Biochemist: The target is an archaeal PEP-utilising enzyme mobile domain-containing protein, possibly just one domain: MSSWWPAELRRVGVGLITLRLSAEGELRVVKSIQDVIKLWKEGPDGKIVLVEDAGTTTLAPVLPKLAGVVCTSGALGSHLAIVTRELQIPALMGTKLETSESLDRKRVAIQPDEGAGGVLLLSE

The starting minibinder is: QFEDFADMSDEELLTYFSDYVIRNYRNPKGRREMARELIRMIKAVTNPDIKELLELVLEDVEKQQ

Folding the sequences together gives this model.
């Protein structure tokens, strides 16, 4: 059992959270259907996916297995937000990233903040 | 408007699948019906990458039954 959260967490993004639920996992950047296939083959369970397009349908097959989604566009009414909410998976929408470093394959967390706000945290 | 997967574009099929997951995710019967729908969708999809993805999902869903 990993009850220890020993790494320091640094905020690396701010957005609107679809559910007041926390999630953590390895972040995977997805830009194409080929990235979705790669994710599926490597094991999508428990991962957090970062996408730019809030209207994307290419994530649909993997969505039920994900721990969370981070989207750099859209709002709480976007298609991606609606689907993830129905699946009870937190999504951080309209995320403004606060770092230029690649987050791909890094361990991250999504956490509710005040109101409809939420944050993306990088485990260091 | 779309009554048959053969009349749908690949994008329309993925949108339908997304909506289908929402309706059926929450129960074991829905997950079993997912396999049936996937078989029909795979038959209709033209993009080989989308077809490959759906085949992988089908394999997983059948394994969990």
């Amino acid at each position: 059992m990993s009850s220890w959260w020993p790494a320091e967490l640094r905020r690396v993004g701010v957005g609107l959270i679809t559910l007041r639920l926390s999630a953590e996992g390895e972040l995977r950047v997805v830009k194409s259907i080929q990235d979705v296939i790669k994710l599926w083959k490597e094991g999508p369970d428990g991962k957090i996916v970062l996408v730019e397009d809030a209207g994307t349908t290419t994530l649909a097959p993997v969505l039920p297995k994900l721990a969370g989604v981070v989207c750099t566009s859209g709002a709480l009414g976007s298609h991606l937000a609606i689907v993830t909410r129905e699946l009870q998976i937190p999504a951080l929408m309209g995320t403004k990233l606060e770092t230029s470093e690649s987050l791909d394959r890094k361990r991250v967390a999504i956490q509710p903040d005040e109101g409809a706000g939420g944050v993306l945290l990088l485990s260091e | 408007q779309f009554e048959d997967f053969a009349d749908m574009s690949d994008e329309e099929l993925l949108t339908y699948f997304s909506d289908y997951v929402i309706r059926n995710y929450r129960n074991p019967k829905g997950r079993r019906e997912m396999a049936r729908e996937l078989i029909r969708m795979i038959k209709a999809v033209t993009n080989p990458d989308i077809k490959e993805l759906l085949e992988l999902v089908l394999e997983d869903v059948e394994k969990q039954q």

Where do they meet?

Structural biologist: The binder's third helix covers the target's Ile33, Ile37, Trp40 and Pro61, flanked by Lys41 and Lys65. Its first helix reaches target Thr58, Pro61, Pro64, Val83 and Glu86. All structures and outcomes here are computed predictions, untested by experiment.

Biochemist: The first round gives the binder serine in place of Leu14 and leucine in place of Asp49. What happens?

Structural biologist: Leu14 rests on target Thr58; Asp49 touches target Ile33 and Ile37 and hydrogen-bonds to Gln34. Predicted binding is about unchanged. The serine hydrogen-bonds to target Thr57, while the leucine packs against Asp49's former partners, so gains may offset losses.

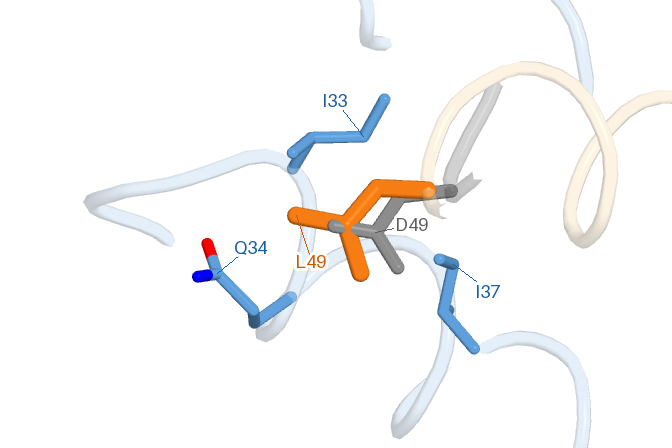
Leucine in place of Asp49 beside target Ile33, Gln34 and Ile37, with the old side chain gray, the new orange and target residues blue. Dashes in these pictures mark polar contacts in a single prediction; the text follows the consensus of the predictions, so the two can differ.

Biochemist: And isoleucine in place of Phe17, which lies against target Pro61?

Structural biologist: Binding is predicted to hold steady. Isoleucine makes no lasting contact, but binder Ser18 meets target Ala60, perhaps compensating.

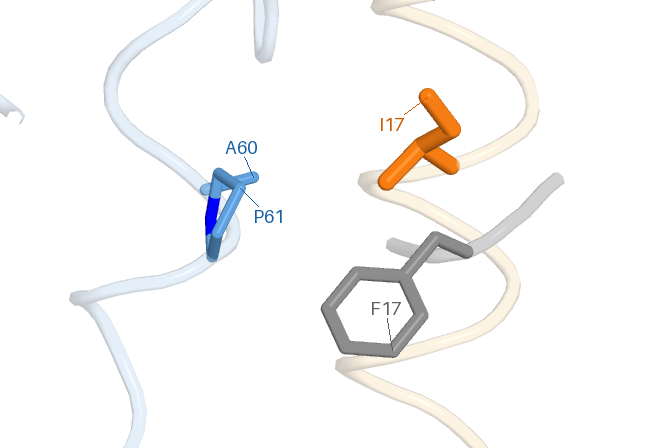
Isoleucine in place of Phe17, with target Ala60 and Pro61.

Biochemist: What about methionine in place of Val57, which sits on target Trp40 and Pro61?

Structural biologist: That is predicted to impair binding. Both contacts persist, so they don't explain it; the longer chain may fit awkwardly.

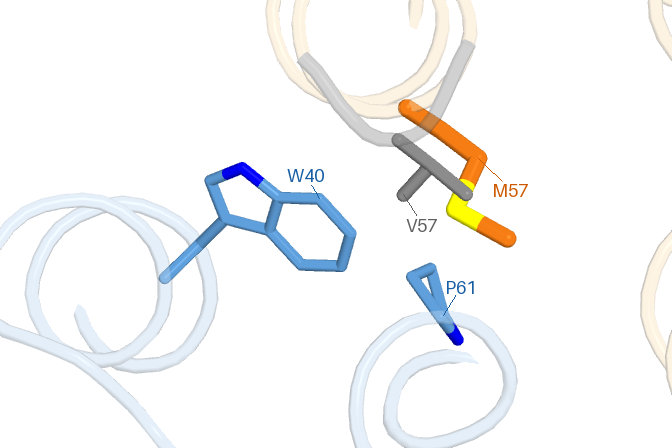
Methionine in place of Val57, with target Trp40 and Pro61.

Biochemist: Asparagine in place of Ile22, with tryptophan in place of Glu52?

Structural biologist: Ile22 touches target Val83 and Glu86, and Glu52 forms a salt bridge with target Lys41. The pair is predicted to impair binding severely, leaving no reliable docking. Lost hydrophobic packing or added bulk could be responsible.

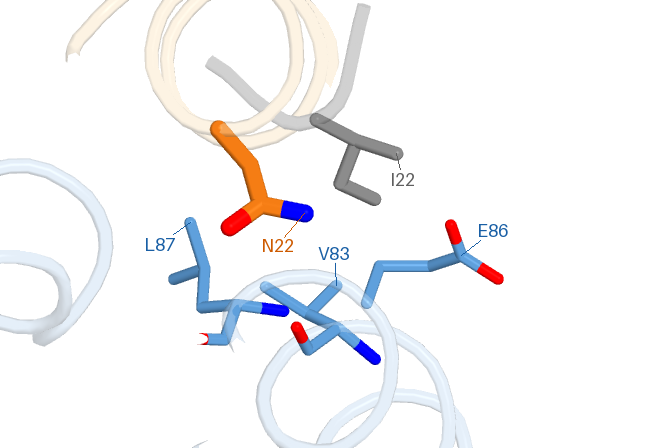
Asparagine in place of Ile22, overlaid on the earlier pose, with target Val83, Glu86 and Leu87.

Biochemist: Serine in place of Thr15, and leucine in place of Ile50?

Structural biologist: Thr15 grazes target Thr57, and Ile50 rests on target Ile33. Predicted binding hardly moves. Each replacement only brushes the same partner; these conservative mutations probably disturb little.

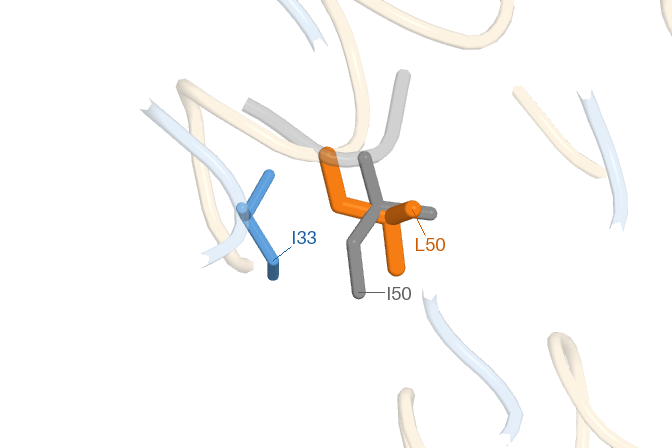
Leucine in place of Ile50, with target Ile33.

Biochemist: Suppose isoleucine in place of Phe17 comes with alanine in place of Val57?

Structural biologist: Both originals touch target Pro61, and Val57 also meets Trp40. This is predicted to impair binding, and the binder's placement becomes uncertain. Since the isoleucine alone is neutral, alanine's smaller packing surface is the likelier cause.

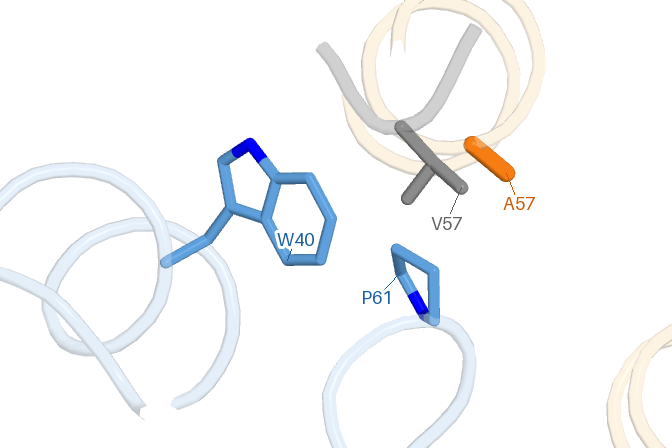
Alanine in place of Val57, with target Trp40 and Pro61.

Biochemist: How about asparagine in place of Thr15 and phenylalanine in place of Asp60?

Structural biologist: Thr15 skims target Thr57, while Asp60 touches target Trp40 and pairs with Lys65. Binding is predicted to be greatly impaired, with no dependable pose. Losing the salt bridge is a plausible cause, though neither mutation is isolated.

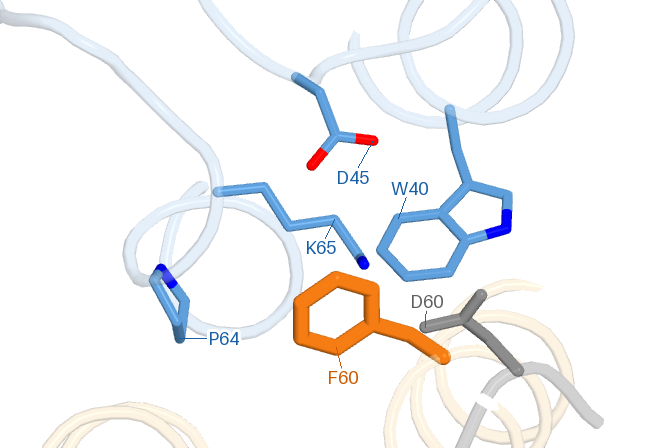
Phenylalanine in place of Asp60, overlaid on the earlier pose, with target Trp40, Pro64 and Lys65.

Biochemist: Phenylalanine in place of both Asp49 and Leu56?

Structural biologist: Asp49 meets target Ile33, Gln34 and Ile37; Leu56 lies against target Trp40 and Lys41. Together the mutations are predicted to impair binding sharply. No trustworthy arrangement emerges; two rings may overcrowd this helix face.

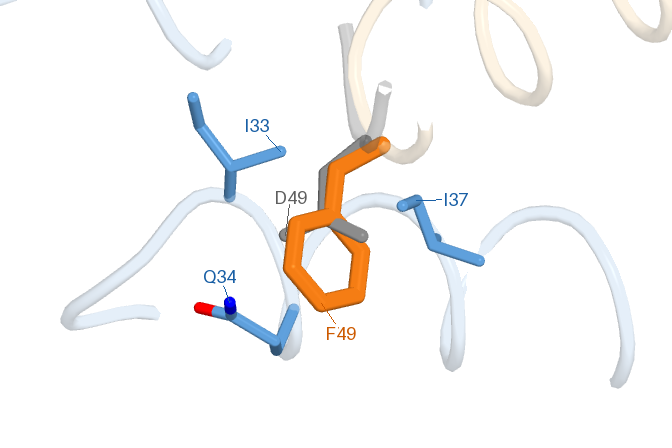
Phenylalanine in place of Asp49, with target Ile33, Gln34 and Ile37.

Biochemist: What of alanine in place of Ser18 and glutamate in place of Val57?

Structural biologist: Ser18 brushes target Ala60, His79 and Val83; Val57 sits on target Trp40 and Pro61. The prediction is impaired binding. Alanine grazes target Thr56, Thr57 and Ala60, and glutamate scarcely reaches valine's partners. Charge probably suits that nonpolar patch poorly.

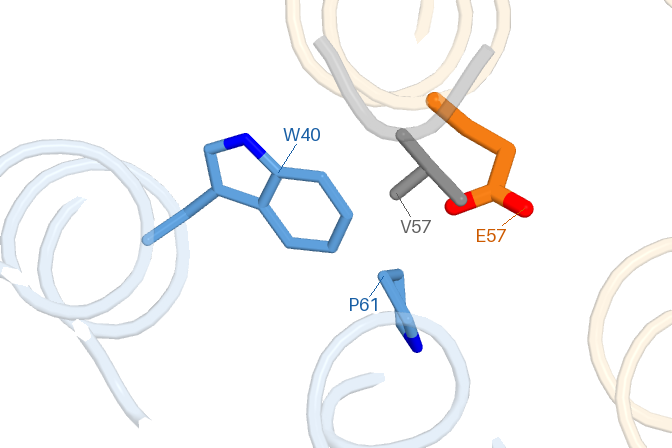
Glutamate in place of Val57, with target Trp40 and Pro61.

Biochemist: Leucine in place of Glu52, the partner of target Lys41?

Structural biologist: No real change in binding is predicted. Leucine settles against target Ile37, and binder Ile22 reaches target Leu87, so packing may make up for the salt bridge.

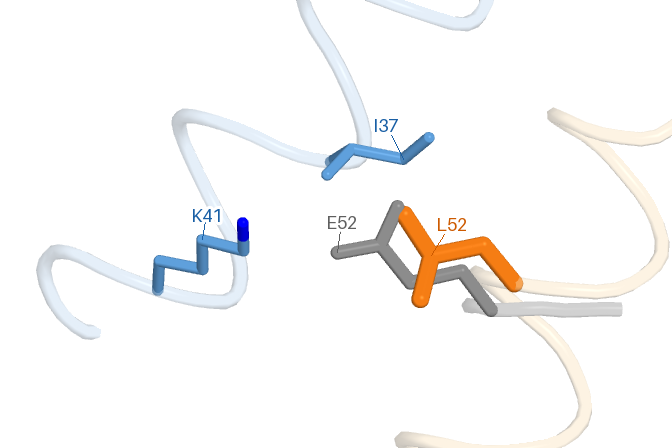
Leucine in place of Glu52, with target Ile37 and Lys41.

Biochemist: And proline in place of Leu56, which contacts target Trp40 and Lys41?

Structural biologist: It is predicted to impair binding drastically, and the pose is unresolved. Proline lacks the backbone amide hydrogen that helices rely on, so it probably distorts the third helix.

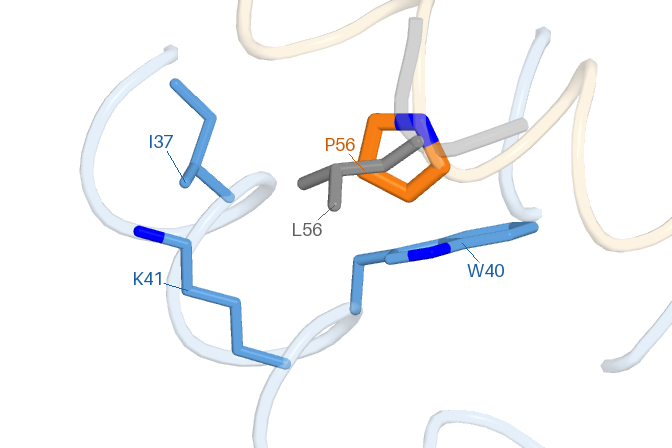
Proline in place of Leu56, overlaid on the earlier pose, with target Ile37, Trp40 and Lys41.

Biochemist: Isoleucine in place of Phe17 again, with phenylalanine in place of Glu52?

Structural biologist: The originals contact target Pro61 and Lys41, respectively. The combination is predicted to impair binding, without a convincing pose. Because leucine is tolerated at binder position 52, ring bulk seems likelier than lost charge, though the two mutations may interact.

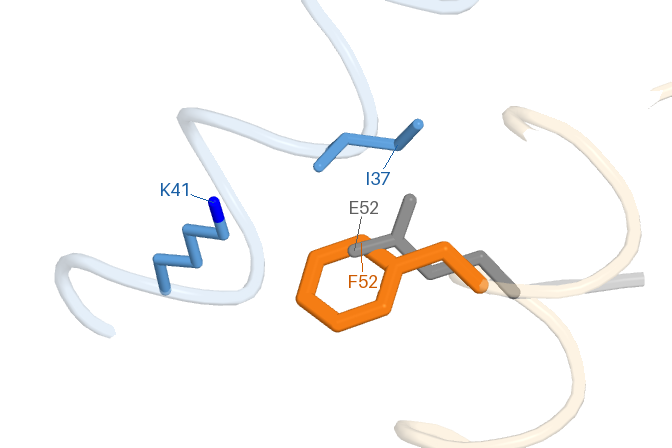
Phenylalanine in place of Glu52, with target Ile37 and Lys41.

Biochemist: So the start remains the best design so far. What about isoleucine in place of Tyr25, a loop residue resting on target Pro64?

Structural biologist: This is predicted to improve binding, and it is carried forward. Isoleucine contacts target Leu87 instead, and binder Glu52 gains target Ile37. A compact aliphatic side chain may suit the hydrophobic surface around that leucine.

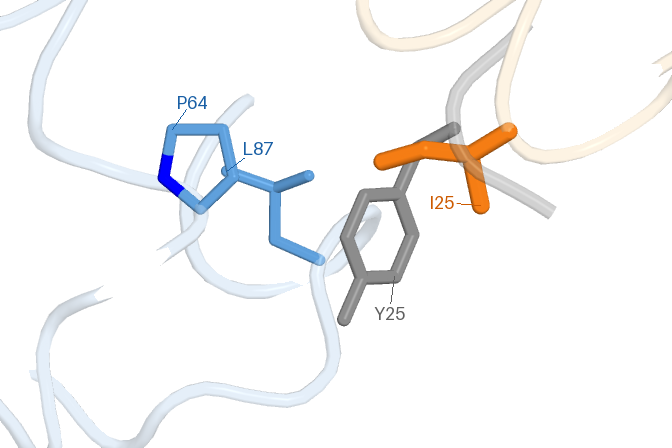
Isoleucine in place of Tyr25, with target Pro64 and Leu87.

Biochemist: Then phenylalanine in place of Leu14, which now touches target Thr57 and Thr58?

Structural biologist: Against the best design so far, it is predicted to impair binding. The ring moves to target Ile33 and Pro61, and the pose shifts. Serine is tolerated here in the first round, suggesting that size is the problem.

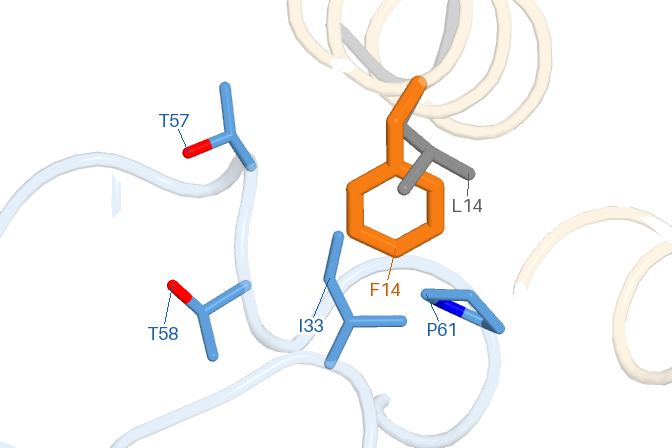
Phenylalanine in place of Leu14, the old binder overlaid on the new pose, with target Ile33, Thr57, Thr58 and Pro61.

Biochemist: Valine in place of Ile22, with glutamate in place of Lys29?

Structural biologist: Ile22 touches target Val83 and Glu86; Lys29, in the second helix, has no stable target contact. The pair is predicted to improve binding greatly, and both are kept. Valine meets target Glu86 and Leu87, binder Ser18 packs against target Val83, and binder Asp19 hydrogen-bonds to target His79. The smaller valine may let the first helix settle closer. The new glutamate makes no steady contact, but its reversed charge could also contribute.

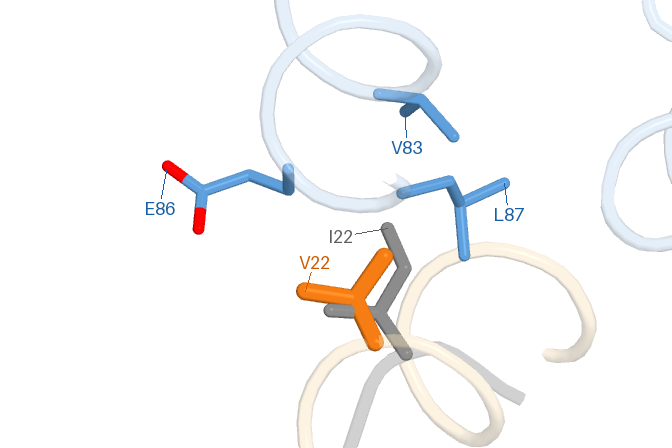
Valine in place of Ile22, with target Val83, Glu86 and Leu87.

Biochemist: Serine in place of Val21, and tyrosine in place of Ile25?

Structural biologist: Val21 now brushes target Pro64 and Leu87, and Ile25 target Glu86 and Leu87. These mutations are predicted to impair binding heavily. Serine grazes target Ala60 and Pro64; tyrosine regains target Pro64 and hydrogen-bonds to Lys65. Binder Arg26 bonds to target Leu87's backbone, but binder Ser18 loses target Val83. Apparently the added hydrogen bonds cannot replace a snug first helix.

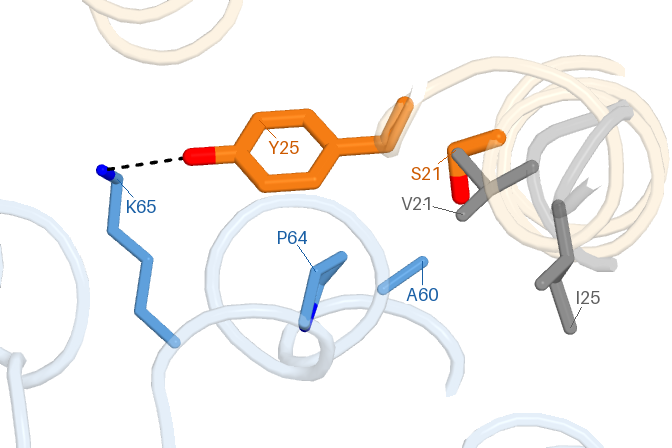
Tyrosine in place of Ile25 and serine in place of Val21, the old binder overlaid on the new pose, with target Ala60, Pro64 and Lys65.

Biochemist: And tyrosine in place of both Phe5 and Glu33, neither of which steadily touches the target?

Structural biologist: That is predicted to impair binding greatly. Neither tyrosine engages the target, yet binder Ser18 and Asp19 lose target Val83 and His79. Direct contacts offer no explanation; the binder's own fold may shift.

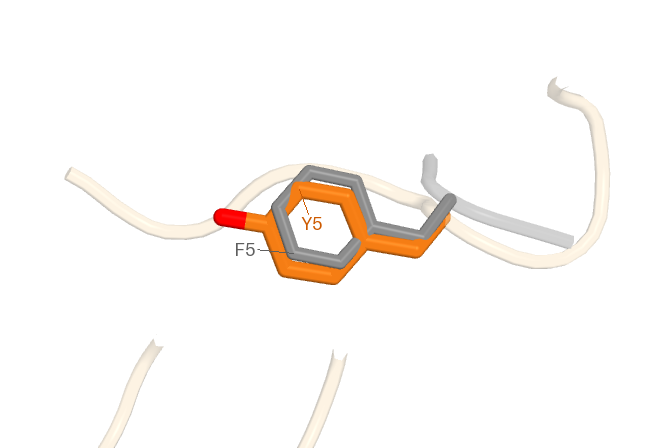
Tyrosine in place of Phe5, with no target residue close enough to show.

Biochemist: Which design is best overall?

Structural biologist: The one with valine in place of Ile22, isoleucine in place of Tyr25 and glutamate in place of Lys29. Its interface is confidently modelled, and its predicted binding is much improved over the start: QFEDFADMSDEELLTYFSDYVVRNIRNPEGRREMARELIRMIKAVTNPDIKELLELVLEDVEKQQ

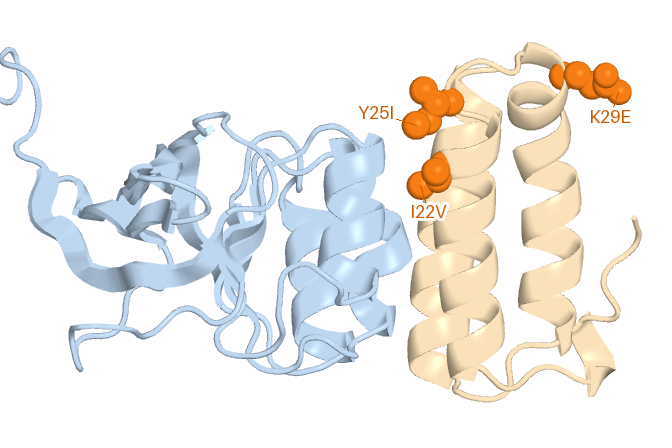
The final complex, target pale blue and binder pale orange, with side chains that differ from the start as orange spheres.

Biochemist: What does this target want from a binder?

Structural biologist: The predictions favor an aliphatic third-helix face, with binder Ile50, Leu53, Leu56 and Val57 covering target Ile33, Val36, Ile37, Trp40 and Pro61. Around it, binder Asp49, Glu52 and Asp60 pair with target Gln34, Lys41 and Lys65, although the first two positions also tolerate leucine.

Along the first helix, they favor binder Leu14 on target Thr57 and Thr58, Ser18 on target Val83, and Asp19 bonded to target His79, with compact hydrophobic residues at binder positions 22 and 25 near target Leu87. Binder Glu29 belongs to the favored combination, though its own share is unknown.

They disfavor proline at binder position 56, a ring at 14, and longer, smaller or charged replacements for Val57, the latter two judged from paired mutations. Paired mutations also argue for caution with polar residues at 21 and 22, and with new aromatics along the third helix or even away from the interface.